How can a small protein grip a surface that is both greasy and charged? This site on a DNA topoisomerase from Opisthokonta is largely helical, with nonpolar side chains lying among lysines, arginines and a few acids. A binder has to cover the nonpolar parts without stranding charges away from water.

Target sequence: MQKFEKARELKNHVDRIREDYTRDLKNKTSADRQRATAMYFIDRLALRAGNEKGEDEADTVGCCSLRYEHIMLEPPNKLIFDFLGKDSIRYYNVVEVEPQIFKNIRIFKGDGKGEGDALFDRVSTGGLNKHLNSYMKEAA

Starting minibinder, 64 residues: MEKFSEEEKEILLEIVFELYEYMIENDGDDDGDDDDGFDWILLFQLISAVLDGNEDKFVKVIQQ

Predicted structure:
């Protein structure tokens, strides 16, 4: 499929993409649950995905390279984002999220992780990009 | 209430697709082993913002 046709085809899959990540928020597989949570951030919170290898410049990150310290929990259902994004611009935001998202972040932060550890250690920007691309590769 | 009329959504979607087609034609580093090595995440964000009628999201995504 030509890239131009695949780009326009993505519109036809938005609802299915959303249904899939919403279902996967409760998936038993850690990688799938992390991907679903990252997709929620990208879709609902409009976070930048970021570069796969963005740590050799200023300490800047995107959604897929967020670390333990970049998201804080404020019960019952608020997340506090505090990190340096594109061009070292500070992203600070307090966001109310669905209860399952709050729970997932609490779990990801409690897996023996501390400052400096990747929050989504099973997810990469390239992997998400492949995931979205796969929706257009499927036979009708 | 939706923030975009149906006409506005159609116009914005065509702008998004035209911009994306321009970016594809000017992608000079397309040598990856992925299918096309393109930023499908950005496209997803733009399309979903338009479909939702979410002007704030659309602007934020464009500016990032």
């Amino acid at each position: 499929m030509q890239k131009f046709e695949k780009a326009r085809e993505l519109k036809n899959h938005v609802d299915r993409i959303r249904e899939d990540y919403t279902r996967d928020l409760k998936n038993k597989t850690s990688a799938d649950r992390q991907r679903a949570t990252a997709m929620y951030f990208i879709d609902r919170l409009a976070l930048r995905a970021g570069n796969e290898k963005g740590e050799d410049e200023a300490d800047t990150v995107g959604c897929c390279s967020l670390r333990y310290e970049h998201i804080m929990l404020e019960p019952p259902n608020k997340l506090i984002f505090d990190f340096l994004g594109k061009d070292s611009i500070r992203y600070y935001n307090v966001v109310e999220v669905e209860p399952q998202i709050f729970k997932n972040i609490r779990i990801f932060k409690g897996d023996g992780k501390g400052e400096g550890d990747a929050l989504f250690d099973r997810v990469s920007t390239g992997g998400l990009n492949k995931h979205l691309n796969s929706y257009m590769k499927e036979a009708a | 209430m939706e923030k975009f009329s149906e006409e506005e959504k159609e116009i914005l979607l065509e702008i998004v697709f035209e911009l994306y087609e321009y970016m594809i034609e000017n992608d000079g580093d397309d040598d990856g082993d992925d299918d096309d090595g393109f930023d499908w995440i950005l496209l997803f964000q733009l399309i979903s913002a338009v479909l939702d009628g979410n002007e704030d999201k659309f602007v934020k995504v464009i500016q990032q």

All structures and effects on binding here are computed predictions, not measurements. Each mutant is ranked against the parent sequence, the best design so far. Mutations are always in the binder, and target residues are marked as such.

## Positions 17, 38 and 48

Problem: What happens with tyrosine in place of Phe17, serine in place of Phe38 and alanine in place of Ser48? Phe17 lies against target Arg8 and Lys11, the Phe38 backbone hydrogen-bonds to target Asn129, and Ser48 bonds to target Asp43.

Solution: The mutant ranks higher and becomes the parent sequence. The binder shifts, setting Tyr17 against target Lys3, Phe4, Lys6 and Ala7. Ser38 keeps the backbone bond and adds a hydrogen bond to target Lys6, while Ala48 makes only glancing contact. No single mutation can be credited.

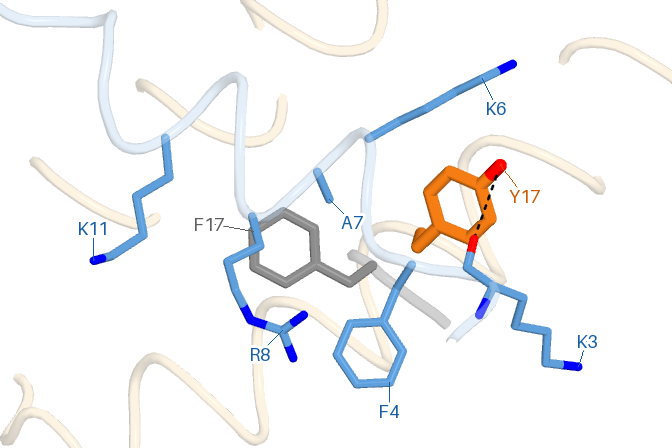
Tyrosine (orange) in place of Phe17 (gray), with target residues in blue, including Phe4, Lys6 and Arg8. The close-ups each come from a single predicted structure, whose polar contacts are dashed; the description keeps to bonds found in a majority of the models.

## Positions 36 and 38

Problem: Loop residues Asp36 and Ser38 both engage target Lys6. What about proline in place of Asp36 and aspartate in place of Ser38?

Solution: The ranking holds level, and the parent sequence stays. Pro36 has no lasting contact, but Asp38 takes over the salt bridge to target Lys6, so loss and gain may cancel.

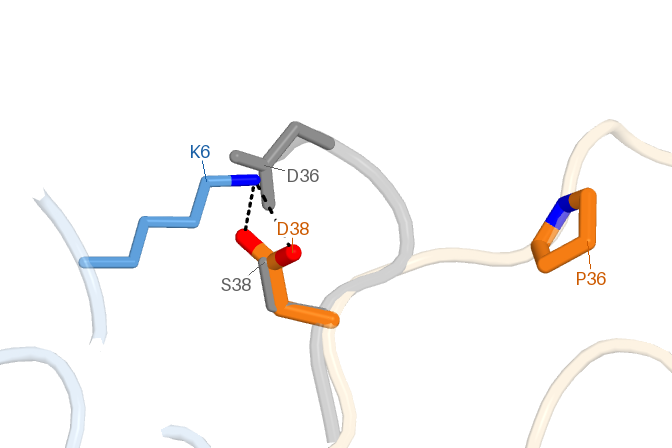
Proline in place of Asp36 and aspartate in place of Ser38, with target Lys6.

## Position 21

Problem: Glu21, in the first helix, has no steady target partner. What does lysine in its place do?

Solution: It ranks lower and is dropped. Lys21 meets target Phe4, but the binder moves and Asp27 loses its salt bridge to target Lys86. Added positive charge may suit this lysine-rich surface poorly.

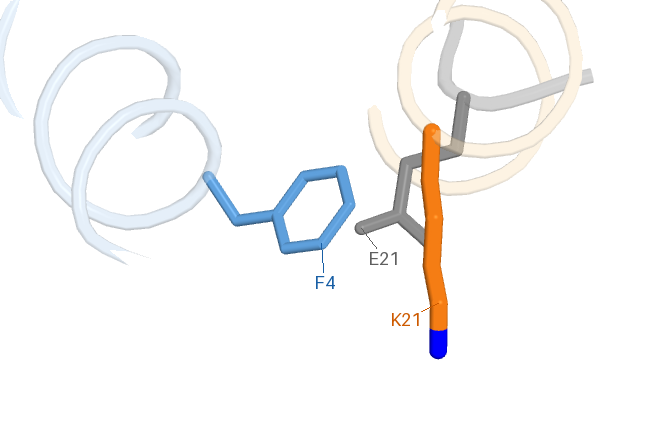
Lysine in place of Glu21 near target Phe4, with the old binder overlaid on the new pose.

## Position 55

Problem: Glu55, in the third helix, also lacks a steady partner. How does lysine in its place fare?

Solution: This mutant ranks lower and is set aside. Lys55 finds no partner either, yet the binder shifts much as before. Local contacts give no explanation, though overall charge may matter.

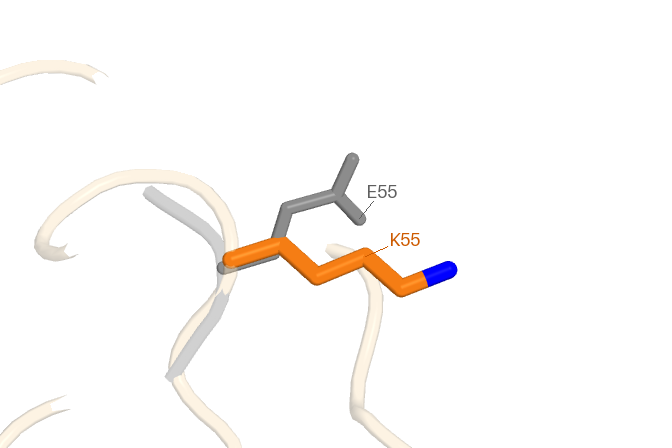
Lysine in place of Glu55, with no target residue close enough to show.

## Position 31

Problem: Does glutamate in place of Asp31, a loop residue without lasting target contact, matter?

Solution: The rank is essentially unchanged, so Asp31 stays. The longer acid keeps the charge and still engages nothing.

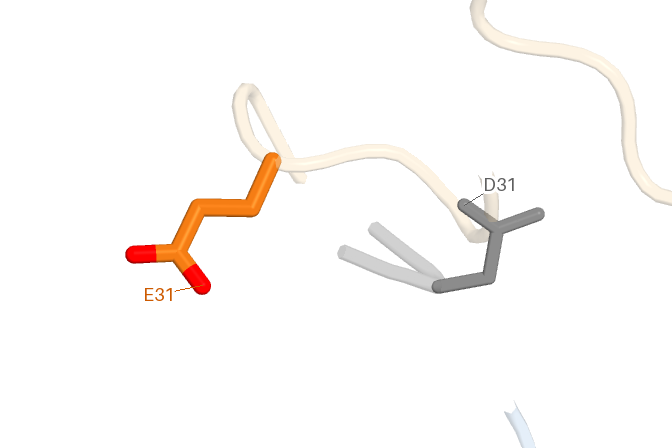
Glutamate in place of Asp31, with the old binder overlaid on the new pose and no target residue nearby.

## Position 29

Problem: Asp29 only grazes target Asn51. What follows from asparagine in its place?

Solution: The mutant ties with the parent sequence, which is kept. Asn29 grazes the same residue, suggesting that this charge contributes little.

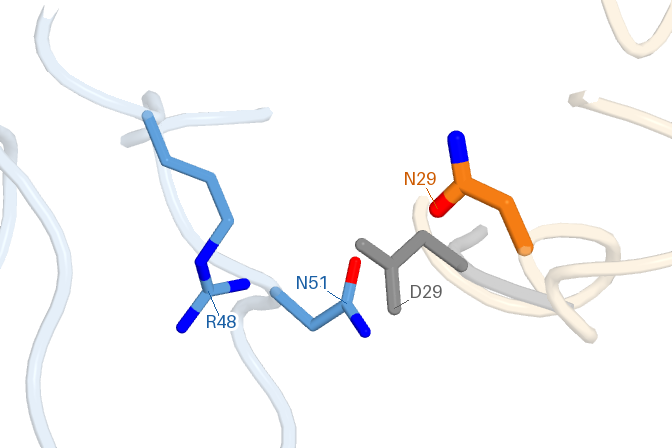
Asparagine in place of Asp29, with target Arg48 and Asn51.

## Position 57

Problem: Lys57 sits near the like-charged target Arg18 and forms a salt bridge and a hydrogen bond with target Asp43. What about glutamate in its place?

Solution: The reversal ranks lower and is discarded. Both bonds go, and Glu57 lies close to target Asp43, where the two acids probably repel.

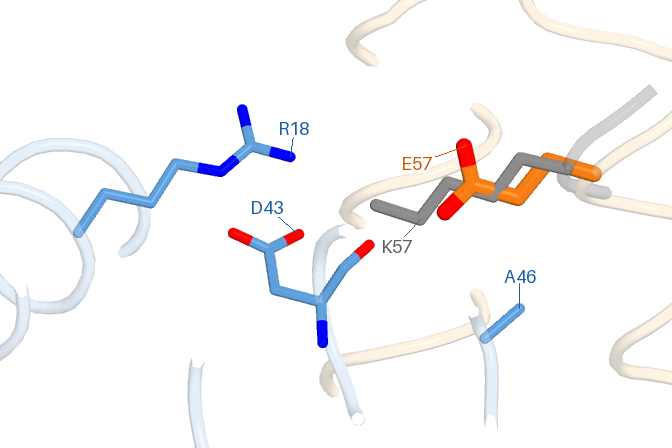
Glutamate in place of Lys57, with target Arg18, Asp43 and Ala46.

## Position 64

Problem: The terminal Gln64 rests on target Arg48 and hydrogen-bonds to its backbone. What does tryptophan in its place bring?

Solution: It ranks lower, so glutamine remains. Trp64 covers target Leu47 and Arg48 and bonds through its backbone to target Lys86, but the binder shifts and the bond to target Arg48 disappears. The added packing apparently fails to compensate.

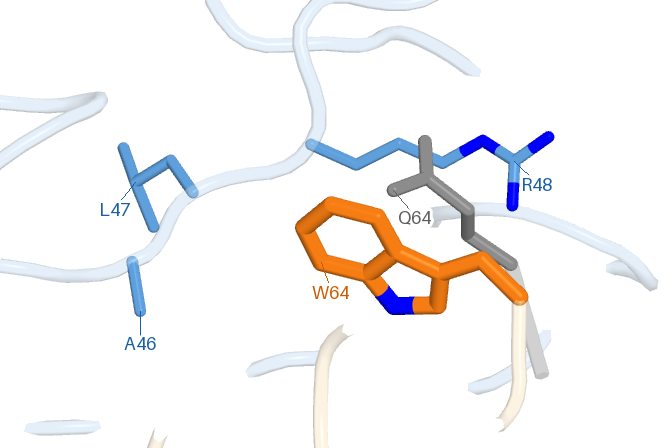
Tryptophan in place of Gln64 near target Leu47 and Arg48, with the old binder overlaid on the new pose.

## Position 36

Problem: Asp36 pairs with target Lys6. What changes with glutamate in its place?

Solution: The ranking scarcely moves, and Asp36 is retained. Glu36 has no steady contact, so this salt bridge seems dispensable.

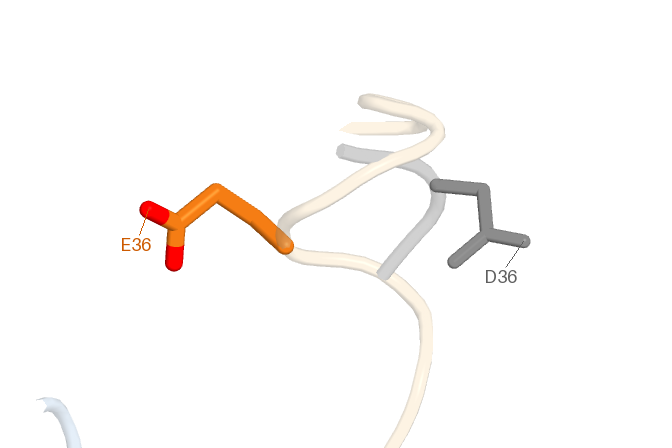
Glutamate in place of Asp36, with the old binder overlaid on the new pose and no target residue nearby.

## Position 64 again

Problem: How does tyrosine do in place of Gln64, the partner of target Arg48?

Solution: The mutant ranks lower and is not kept. Tyr64 leans on target Arg48 without bonding to its backbone. Both aromatic replacements lose that bond, which suggests that the glutamine amide is useful.

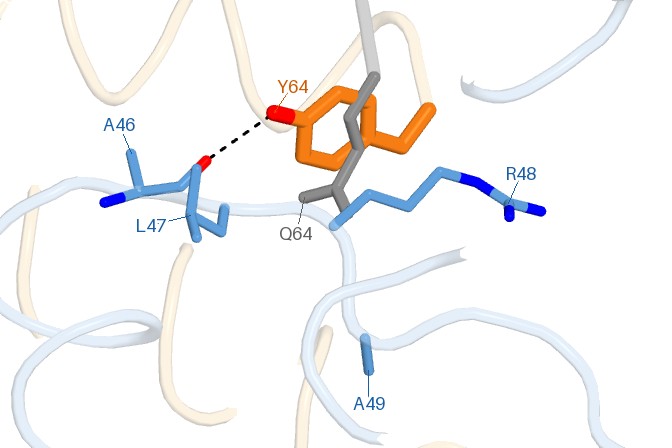
Tyrosine in place of Gln64, beside target Ala46, Leu47, Arg48 and Ala49.

## Position 47

Problem: Ile47, in the central helix, packs against target Ala7, Leu10 and Lys11. What comes of aspartate in its place?

Solution: It ranks higher, giving a new parent sequence. Asp47 touches target Leu10 and Val14, and the binder shifts so that Tyr17 hydrogen-bonds to target Glu9. An acid is an odd match for nonpolar neighbours, so the gain may come from the new pose.

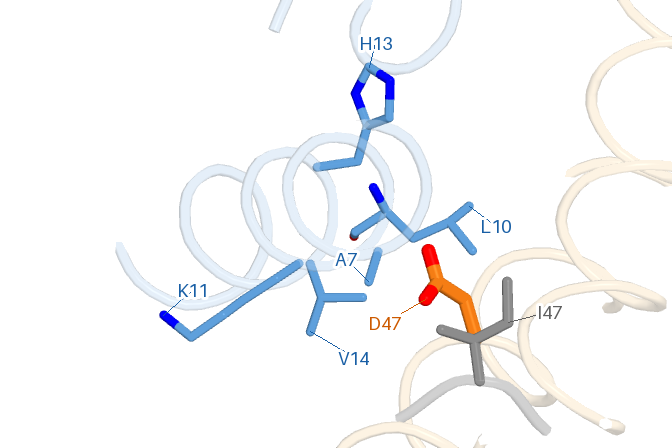
Aspartate in place of Ile47, with target Ala7, Leu10, Lys11, His13 and Val14.

## Positions 47 and 57

Problem: What about methionine in place of Asp47 and isoleucine in place of Lys57? Asp47 touches target Leu10 and Val14, while Lys57 bonds to target Asp43 and lies by target Arg18 and Ala46.

Solution: The pair ranks higher and is carried forward. Met47 reaches target Leu10, His13, Val14 and Met136, and its flexible, nonpolar chain plausibly suits this patch. Ile57 keeps only the contact with target Ala46, shedding both the salt bridge and the like-charge encounter. Neither mutation is tested alone.

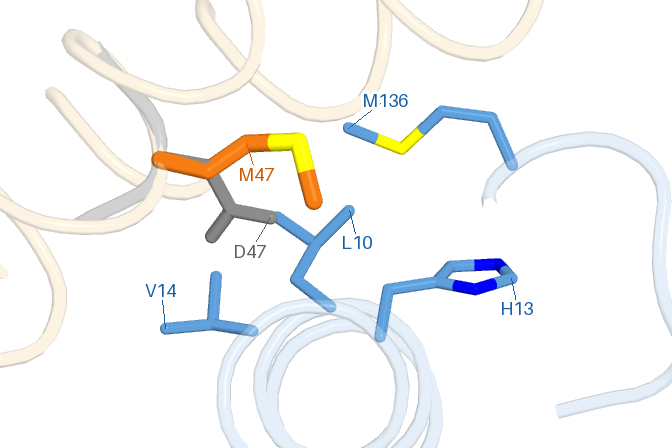
Methionine in place of Asp47, with target Leu10, His13, Val14 and Met136.

## Positions 28, 32 and 57

Problem: Gly28 and Gly32 have no steady partners, and Ile57 touches target Ala46. What happens with glutamate in place of Gly28, leucine in place of Gly32 and lysine in place of Ile57?

Solution: The result is a tie, leaving the parent sequence in place. Glu28 stays free, Leu32 meets target Lys130 and Asn133, and Lys57 regains its earlier contacts. Unless effects cancel, lysine and isoleucine serve similarly at 57, hinting that Met47 drives the preceding gain.

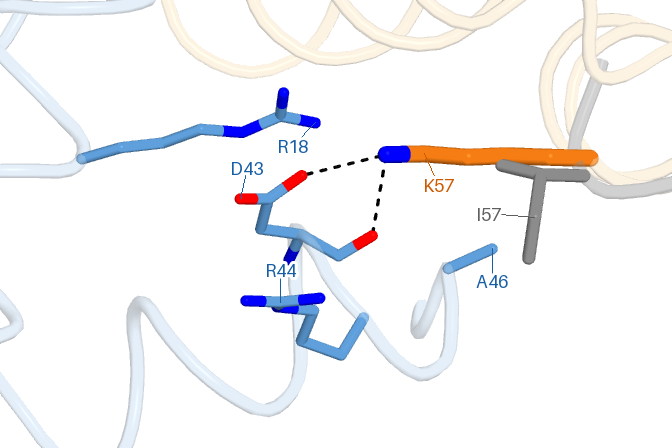
Lysine in place of Ile57, with target Arg18, Asp43, Arg44 and Ala46.

## Positions 38, 39 and 51

Problem: What follows from arginine in place of Ser38, glutamate in place of Asp39 and methionine in place of Leu51? Ser38 now only brushes the target, the Asp39 backbone bonds to target Asn129, and Leu51 covers target Leu10, Lys11 and Val14.

Solution: The mutant ranks about level and is not adopted. Glu39 adds a hydrogen bond to target Asn129, but Arg38 nears the like-charged target Arg48 and Met51 loses target Val14. These effects may offset one another.

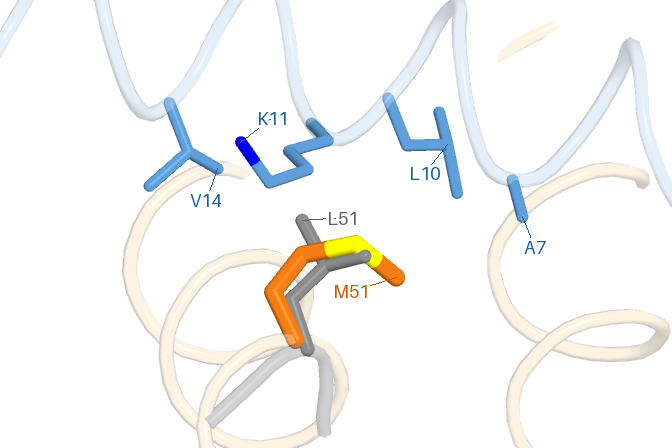
Methionine in place of Leu51, with target Ala7, Leu10, Lys11 and Val14.

## Position 27

Problem: Asp27 now hydrogen-bonds to target Asn133 and pairs with target Lys137. What does alanine in its place do?

Solution: No real difference appears, and Asp27 stays. Ala27 loses both interactions, which may be worth little because water competes for such loop contacts.

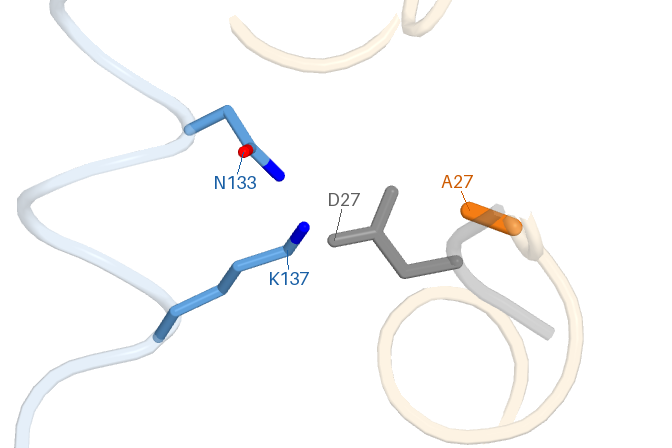
Alanine in place of Asp27, with target Asn133 and Lys137.

## Positions 24, 27 and 59

Problem: How do valine in place of Ile24, alanine in place of Asp27 and isoleucine in place of Val59 fare together? Ile24 rests on target Met136 and Lys137, Asp27 bonds to target Asn133 and Lys137, and Val59 has no steady partner.

Solution: They leave the rank about the same and are not kept. Val24 and Ala27 merely skim the target, and Ile59 stays clear, so this edge appears tolerant.

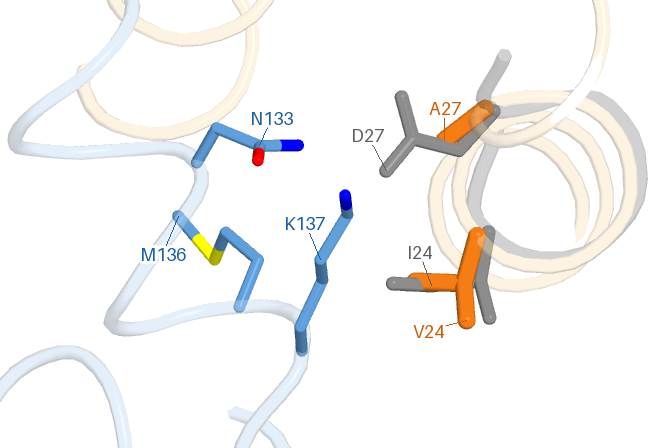
Valine in place of Ile24 and alanine in place of Asp27, with target Asn133, Met136 and Lys137.

## Positions 13, 41 and 48

Problem: What about isoleucine in place of Leu13, threonine in place of Ile41 and leucine in place of Ala48? Leu13 grazes target Ala7 and Leu10, and Ala48 touches target Val14. Ile41 nestles among target Ile42, Ala49, Leu128, Asn129 and Leu132, bonding through its backbone to that asparagine.

Solution: The mutant ranks far lower and is rejected. Ile13 packs against target Ala7, Thr41 loses target Ile42 and Asn129, and Leu48 reaches target Asp43. Smaller, polar threonine may underfill the pocket, or leucine may crowd the acid, but the causes cannot be separated.

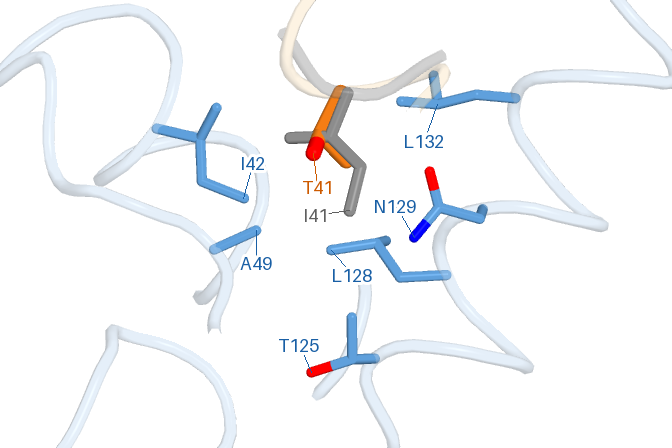
Threonine in place of Ile41, with target residues including Ile42, Leu128, Asn129 and Leu132.

## What the target wants

The best design combines Tyr17, Ser38, Met47, Ala48 and Ile57. It ranks far higher than the start, with a confidently predicted interface.

Final sequence: MEKFSEEEKEILLEIVYELYEYMIENDGDDDGDDDDGSDWILLFQLMAAVLDGNEDIFVKVIQQ

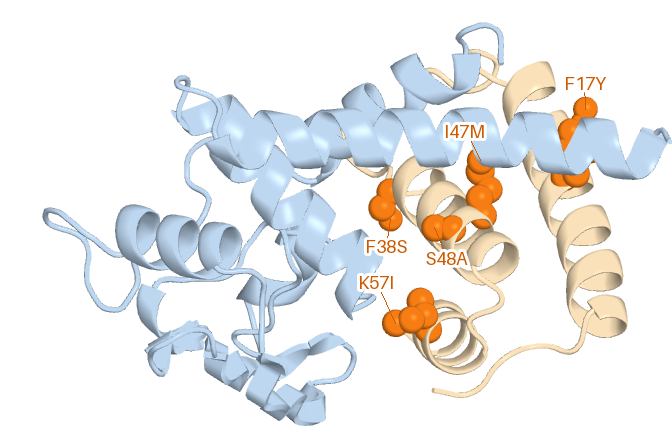
The final complex, with the target pale blue, the binder pale orange and side chains that differ from the start as orange spheres.

The predictions favor a nonpolar face on the binder's central helix. Ile41 fills the pocket by target Ile42 and Leu128, Met47 and Leu51 cover target Leu10 and Val14, and a small alanine sits at 48. Trp40 and Phe44, never varied, lay large rings against target Leu132 and its neighbours.

Polar contacts surround this core. The binder's backbone at 37 and 39 to 41 bonds to target Asn129, Tyr17 and Tyr20 bond to target Glu9, and Gln45 bonds to the target backbone. Glu10, Glu14 and Asp52 meet target Lys3, Lys6 and Arg18, respectively.

The loop acids tested individually tolerate change. The predictions disfavor an acid at 57, aromatic rings in place of Gln64 and, at least in the earlier pose, lysine at 21 or 55. They weigh most heavily against combining a small polar residue at 41 with a bulky one at 48 and isoleucine at 13.